A nanobody against a DUF6980 family protein from Nocardia cyriacigeorgica

Our starting design is a nanobody of 116 residues, modelled with all three CDR loops against a largely helical surface of a DUF6980 family protein from Nocardia cyriacigeorgica. Every structure and outcome we will see is computed, not measured.

Here is the target: MSKLPHGCEDMSVAVTSEDFPIEYDKQFREYGLRILDGGSSILTISFCPFCGAPLPESKRDAWFDALDALGLEPGDPDIPDDMLTDAWWAGEESGPA

And here is the starting binder: QVQLQESGGGLVQAGGSLRLSCVASGRTLSRALTVWFRQAPGKERKFVAAILFDSTNYAESVKGRFTISRDNAKNTVHLQMNSLKPEDTAVYYCHSEFPSDNSDYWGKGTQVTVSS

The two are predicted to dock like this:
Amino acid sequence: MSKLPHGCEDMSVAVTSEDFPIEYDKQFREYGLRILDGGSSILTISFCPFCGAPLPESKRDAWFDALDALGLEPGDPDIPDDMLTDAWWAGEESGPA
Amino acid sequence: QVQLQESGGGLVQAGGSLRLSCVASGRTLSRALTVWFRQAPGKERKFVAAILFDSTNYAESVKGRFTISRDNAKNTVHLQMNSLKPEDTAVYYCHSEFPSDNSDYWGKGTQVTVSS
């Protein structure tokens, strides 16, 4: 399991529980509520409902900006594999010496 | 403190080649979206080429003549410009965007002048 960007244990349990309509989208670093309208719609949330802390900022805008720069459309098979996971935003550990 | 520094510009005759470099300090370019733009006098800044990981893209006007690449060991992105034309004359800018914290940086630009 990938590390979660928010360290609240109640949130961690909730996003792995099928009984809670709370999801974590690692590609965009978004927490959201599933809309129970028969579809797959998600309402992104900005604060943790368990501890009240602000959640990390979404990466969605940066992701689409990168696709535009690369001349790619959503769903394009040429999208880098790292952009389909959290690797494209979470992989920066240290710079050059 | 993050800085981008372009180099490699100059005066070259049409049909010639130049290799531009964008060296980053303070952060690694290995996971950054790095884009070359160019701006001719009195014109809007225009996209030239982009690189993210192993994926690249080019403006139609430079496709086949320019190649963008990244040297992670030197923390440098290059723009190899071949078969240069007078319409390639511009100040070339390097721009890098860092997804980890949504920051972005511009270099100060390097002048490329292609004489006929």

Numbering runs sequentially along each chain, without an antibody scheme. In the binder's CDR1, R27 and R31 form salt bridges with target E92 and D82, while L33 rests on target A66 and A69. CDR2 covers a mostly nonpolar patch that includes target L70, P80 and M83. In CDR3, P99 lies against target W88 and W89, and S100 hydrogen bonds to target K59 and E92. Each round mutates the binder, starting from the best design so far, which we call the incumbent.

We begin with R31→S, and the variant is predicted to bind about as tightly as the incumbent. Serine gives up the salt bridge to target D82, a hydrogen bond to the backbone of A87 and packing on G91, and merely grazes W88 and E92. Arginine's contacts seem to be worth little here, as can happen when water competes for polar groups.

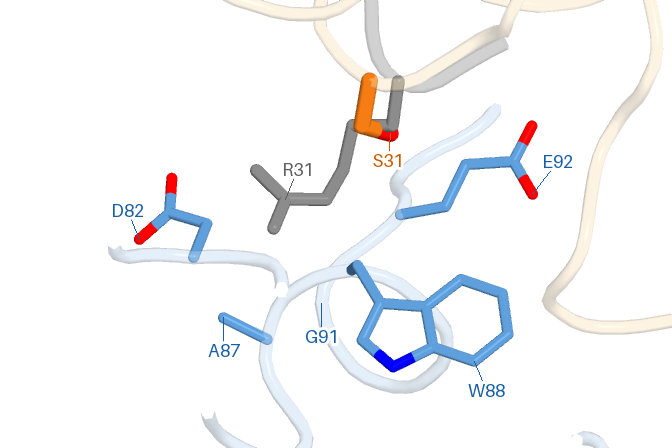
R31→S near target D82, A87, G91 and E92, with the old side chain in gray, the new one in orange and target residues in blue. Each close-up shows one of several predicted models, with close polar atoms joined by dashes; some don't hold up in repeat predictions, and the text doesn't count them.

Round two is R27→T, which the model suggests loosens binding greatly. Threonine is short and uncharged, so it cannot replace the salt bridge to target E92, and the binder no longer finds a reliable pose. This arginine appears to matter far more than R31.

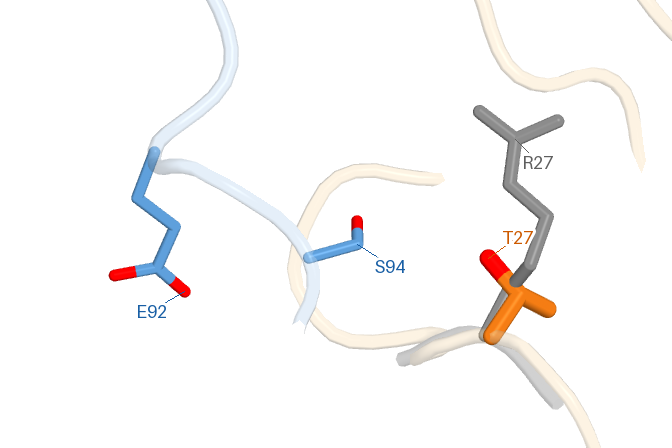
R27→T beside target E92 and S94.

Bearing T56→I, in round three, the binder is expected to hold the target with much the same strength. Either side chain only brushes target L70, so this CDR2 position probably offers little surface for extra hydrophobicity to bury.

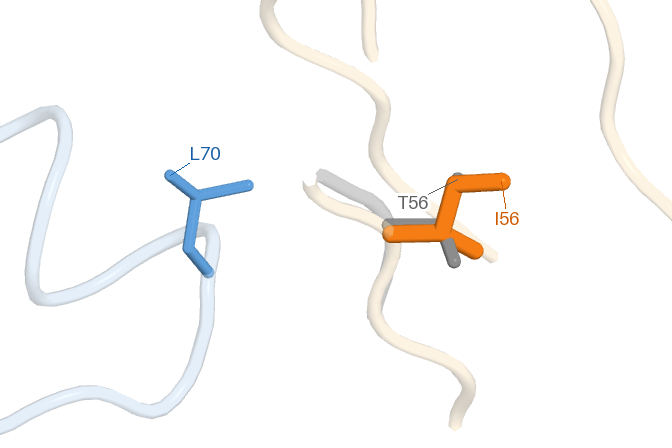
T56→I beside target L70.

Following T28→I/A50→Y/F53→L/N102→D in round four, predicted binding falls sharply, and no convincing pose remains. Binder T28 and N102 were peripheral, but A50 sat against target A69, and F53 against P80, D82 and W88. Tyrosine may be too large for the space alanine filled, though we cannot single out one mutation among four.

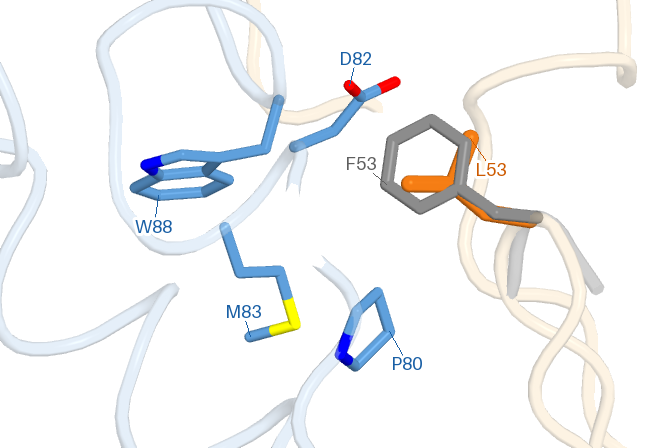
F53→L, with the variant laid onto the earlier design's pose, near target P80, D82, M83 and W88.

Round five's variant, L33→F, is seemingly a far weaker binder when modelled with the target. Leucine fits against target A66 and A69, neighbours on one helical face, whereas phenylalanine yields no dependable pose. Both are hydrophobic, so the likely trouble is the size and shape of the ring.

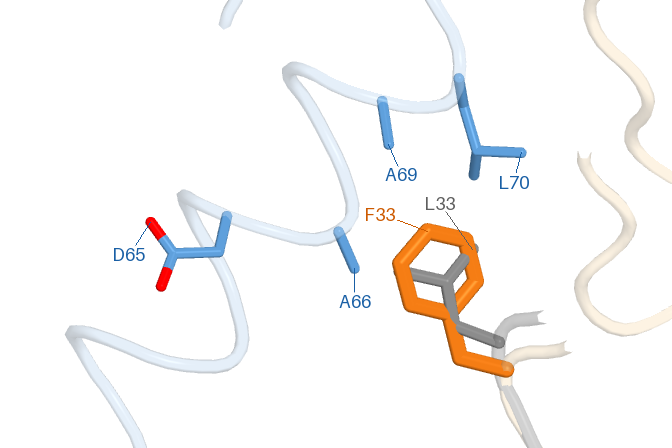
L33→F facing target D65, A66, A69 and L70.

For T28→L, in round six, the computed verdict on binding is steady. Threonine skimmed target E92, and leucine lies against E93 instead. Touching a charged residue at the rim apparently earns little, and the starting design remains the incumbent.

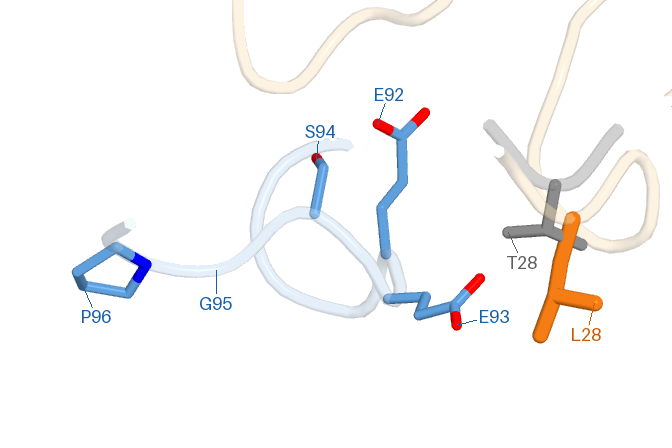
T28→L alongside target E92, E93 and S94.

Round seven brings R31→W, and this complex is predicted to be much tighter than the incumbent's. The salt bridge to target D82 and the hydrogen bond to A87 disappear, and the indole lies across G91 and E92. Glycine has no side chain, so it leaves backbone exposed that a flat ring can cover, which plausibly explains the gain. We carry W31 forward.

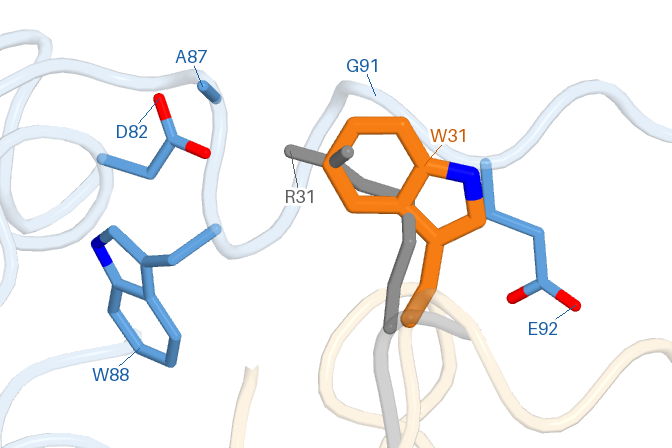
R31→W among target D82, A87, W88, G91 and E92.

In round eight, the model suggests that N102→Y leaves binding about where the new incumbent has it. Asparagine in CDR3 was hydrogen bonding to target K59. Tyrosine bonds to the backbone of S58 instead and leans on K59 and A62, in what looks like an even trade.

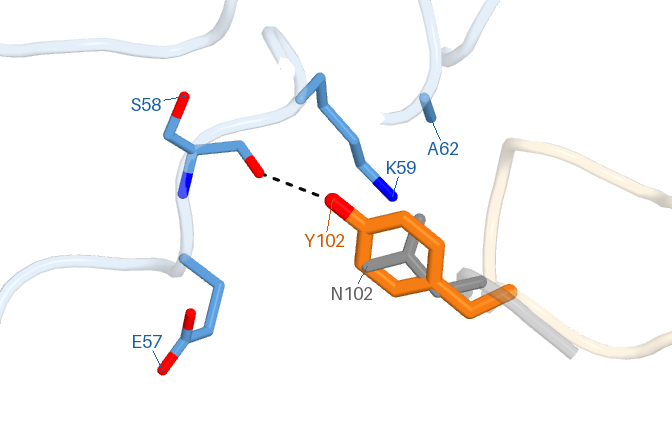
N102→Y near target E57, S58, K59 and A62.

Bearing G26→K/L33→Y/S55→Y/P99→D, round nine's binder is expected to bind far more weakly, and it has no trustworthy pose. Binder G26 had no lasting contact, but S55 touched target L70 and P80, and P99 touched W88 and W89. Another ring at position 33 is suspect after round five, although the bulk at 55 or the charge at 99 could also contribute.

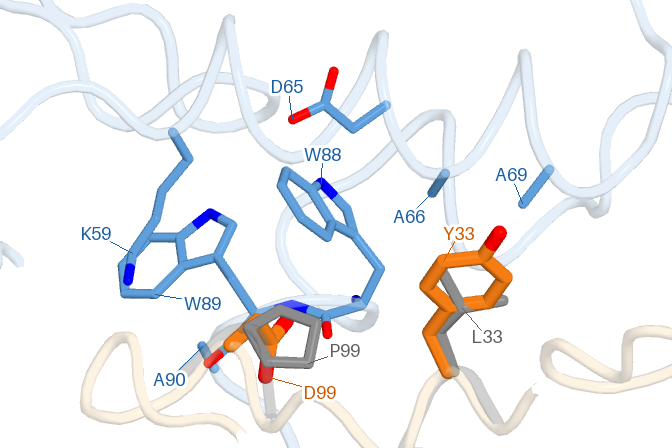
P99→D and L33→Y, with the variant laid onto the earlier design's pose, near target K59, A66, A69, W88 and W89.

Following T56→R in round ten, predicted binding is essentially unaltered. Arginine, like threonine and isoleucine before it, makes only glancing contact with target L70. With polar, hydrophobic and charged residues all alike, this side chain probably faces mostly solvent.

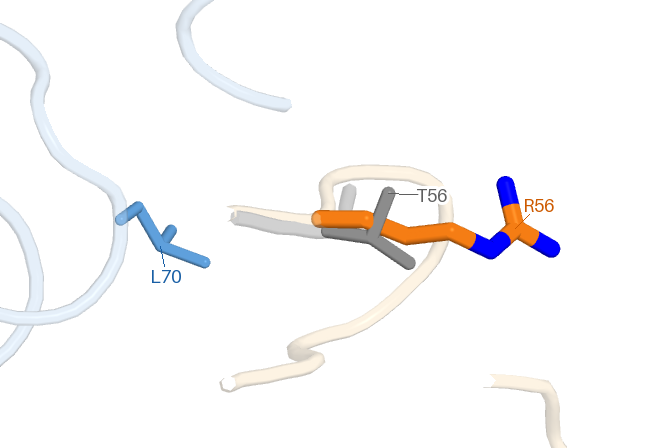
T56→R beside target L70.

The R27→F variant of round eleven looks a much weaker binder in the modelled complex. The salt bridge to target E92 goes, and phenylalanine finds no stable contact. Elsewhere, binder S55 leaves target P80 and binder S100 loses its backbone hydrogen bond to K59, while binder N102 picks up contacts with target E57 and K59. A small and a large neutral residue have now both fared badly, suggesting that the charge pair helps hold the interface in place.

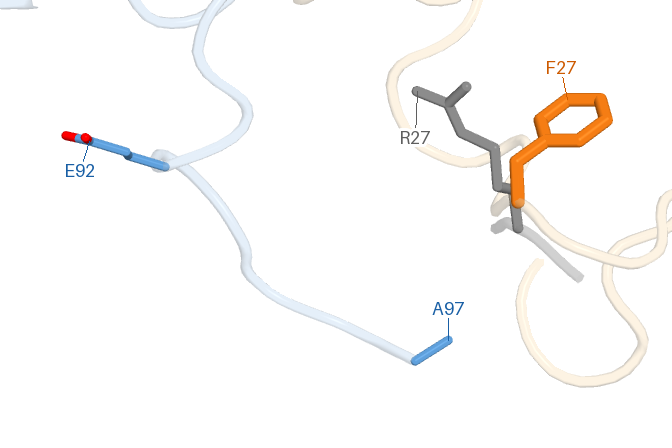
R27→F near target E92 and A97.

Round twelve is A50→D, and the computed verdict is that binding worsens greatly. Alanine's methyl group sat against target A69, and with aspartate the model cannot place the binder with confidence. A carboxylate there would probably have to shed water without gaining a partner for its charge.

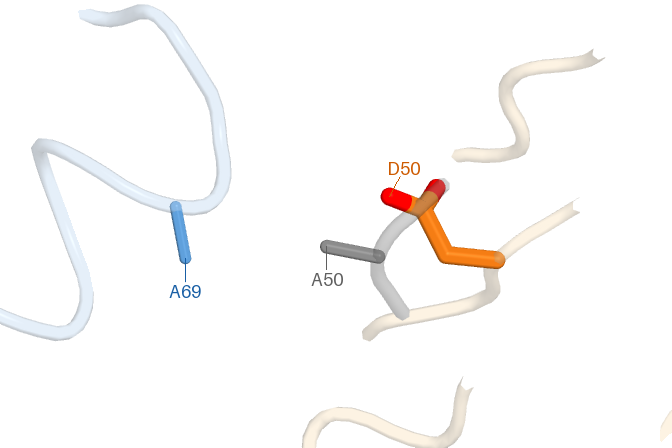
A50→D facing target A69.

With G26→I/W31→H/F98→T/S100→V, in round thirteen, the complex is predicted to be far looser than the incumbent's, and its pose becomes uncertain. Histidine offers a smaller ring to target G91 and E92, and valine lacks the hydroxyl with which binder S100 can bond to E92. Binder G26 and F98 had little or no target contact but may shape their loops. Any of these changes could be responsible.

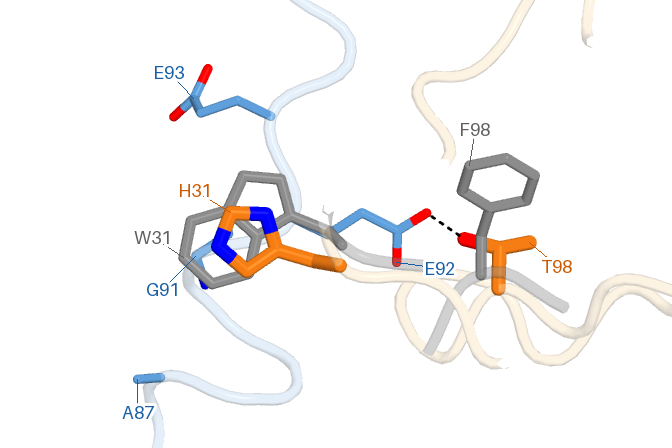
W31→H and F98→T near target A87, G91, E92 and E93.

Round fourteen is S55→A, which the model suggests tightens binding. Both residues sit against target L70 and P80, so the contacts alone do not explain the difference. A reasonable inference is that this nonpolar spot prefers a methyl group to a hydroxyl. A55 joins W31 in the incumbent.

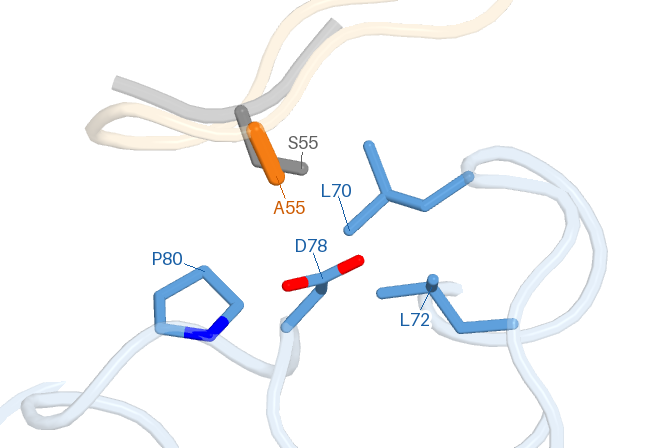
S55→A among target L70, L72, D78 and P80.

Bearing W31→S, in round fifteen, the binder is expected to bind less strongly. Serine cannot cover target G91 and E92 as the ring did, and only brushes A87, W88 and E92. Binder A50 also loses touch with target A69. This agrees with what we saw earlier, when serine matched arginine and tryptophan surpassed it.

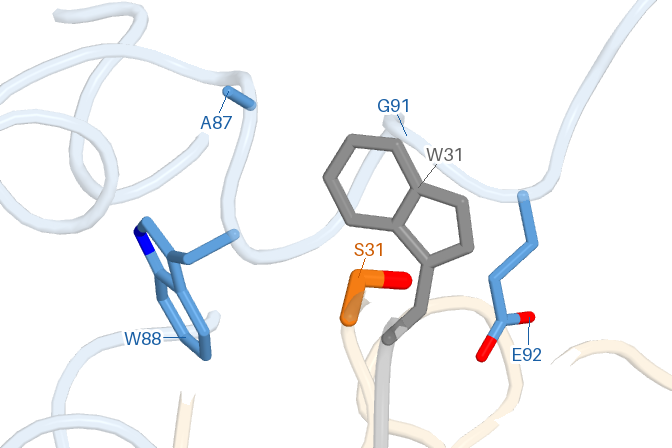
W31→S near target A87, W88, G91 and E92.

Following P99→E in round sixteen, predicted binding is about the same. Glutamate keeps the backbone hydrogen bond to target K59 and the packing on W88 and W89, and it adds packing and a salt bridge with K59. However, binder L33 loses target A66, binder A50 loses A69, and binder S100 loses its backbone bond to K59. Those losses may cancel the new charge pair, and the incumbent stands.

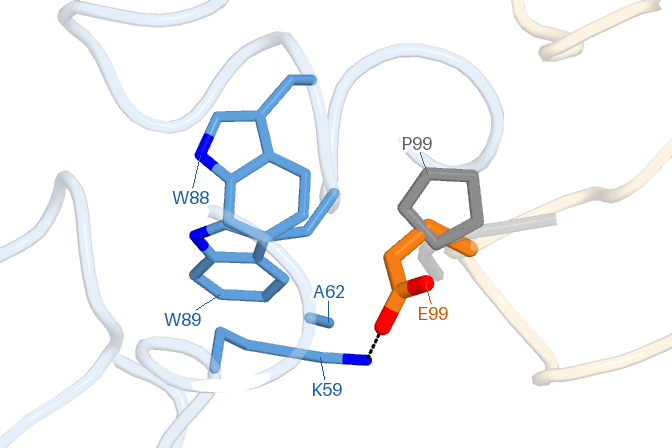
P99→E among target K59, A62, W88 and W89.

Round seventeen's variant, R27→H/L33→W/L52→M/F98→H, appears in the model to be a far weaker binder, with no settled pose. It removes the arginine paired with target E92 and puts a large ring opposite A66 and A69, echoing two kinds of change that were costly alone. We therefore learn little about F98→H, or about methionine in place of binder L52, which lay on target L70 and M83.

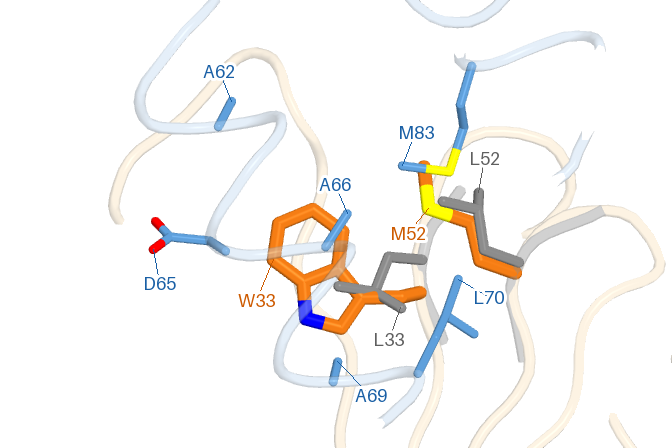
L52→M and L33→W near target A66, A69, L70 and M83.

For A32→S/F53→L/D54→T/P99→F, in round eighteen, the computed verdict is improved binding. Binder F99 keeps the backbone bond to target K59 and the contacts with W88 and W89, and it also reaches A62 and A66. Binder L53 stays on target P80 and D82 but gives up M83 and W88. Position 32 still has no lasting contact, and 54 still just skims target P80. Meanwhile, binder W31 gains packing on target D82, and binder N102 gains a hydrogen bond to K59. Fuller packing at 99 is an appealing explanation, but no variant isolates it, and all four mutations go forward together.

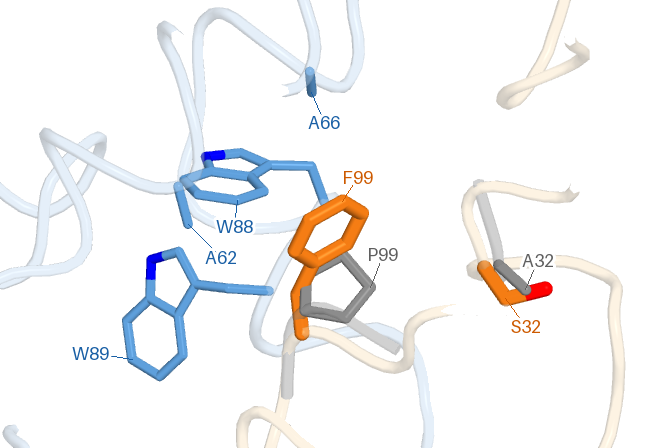
P99→F and A32→S near target A62, A66, W88 and W89.

That gives us the best design overall, R31→W/A32→S/F53→L/D54→T/S55→A/P99→F, which has a confidently modelled interface and is predicted to bind far better than the start.

Here is its sequence: QVQLQESGGGLVQAGGSLRLSCVASGRTLSWSLTVWFRQAPGKERKFVAAILLTATNYAESVKGRFTISRDNAKNTVHLQMNSLKPEDTAVYYCHSEFFSDNSDYWGKGTQVTVSS

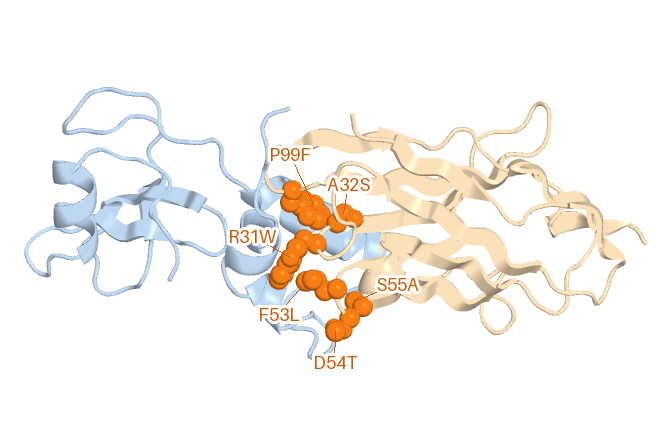
The whole final complex, with the target in pale blue, the binder in pale orange and the side chains that differ from the start as orange spheres.

So what does this target want from a binder? The predictions favor arginine at binder position 27, paired with target E92, and a broad aromatic ring, tryptophan, at 31 over target G91 and E92. They favor a close nonpolar fit along the target's helix and adjoining patch, with leucine at 33 against A66 and A69, and alanine at 55 against L70 and P80. The best design also has leucines at 52 and 53, phenylalanine at 99 against target W88 and W89, and hydrogen bonds from binder N57 to target A69 and from binder S100 to target K59 and E92, though none of these was tested alone.

The predictions argue against removing the charge at binder position 27, putting a ring at 33, replacing the small alanine at 50 with an acid, or shrinking W31. They show little return from the substitutions tried singly at 28, 56 and 102. Salt bridges deserve judging one at a time, since the one from binder 27 appears essential, the one from 31 dispensable, and the one added at 99 of no net benefit.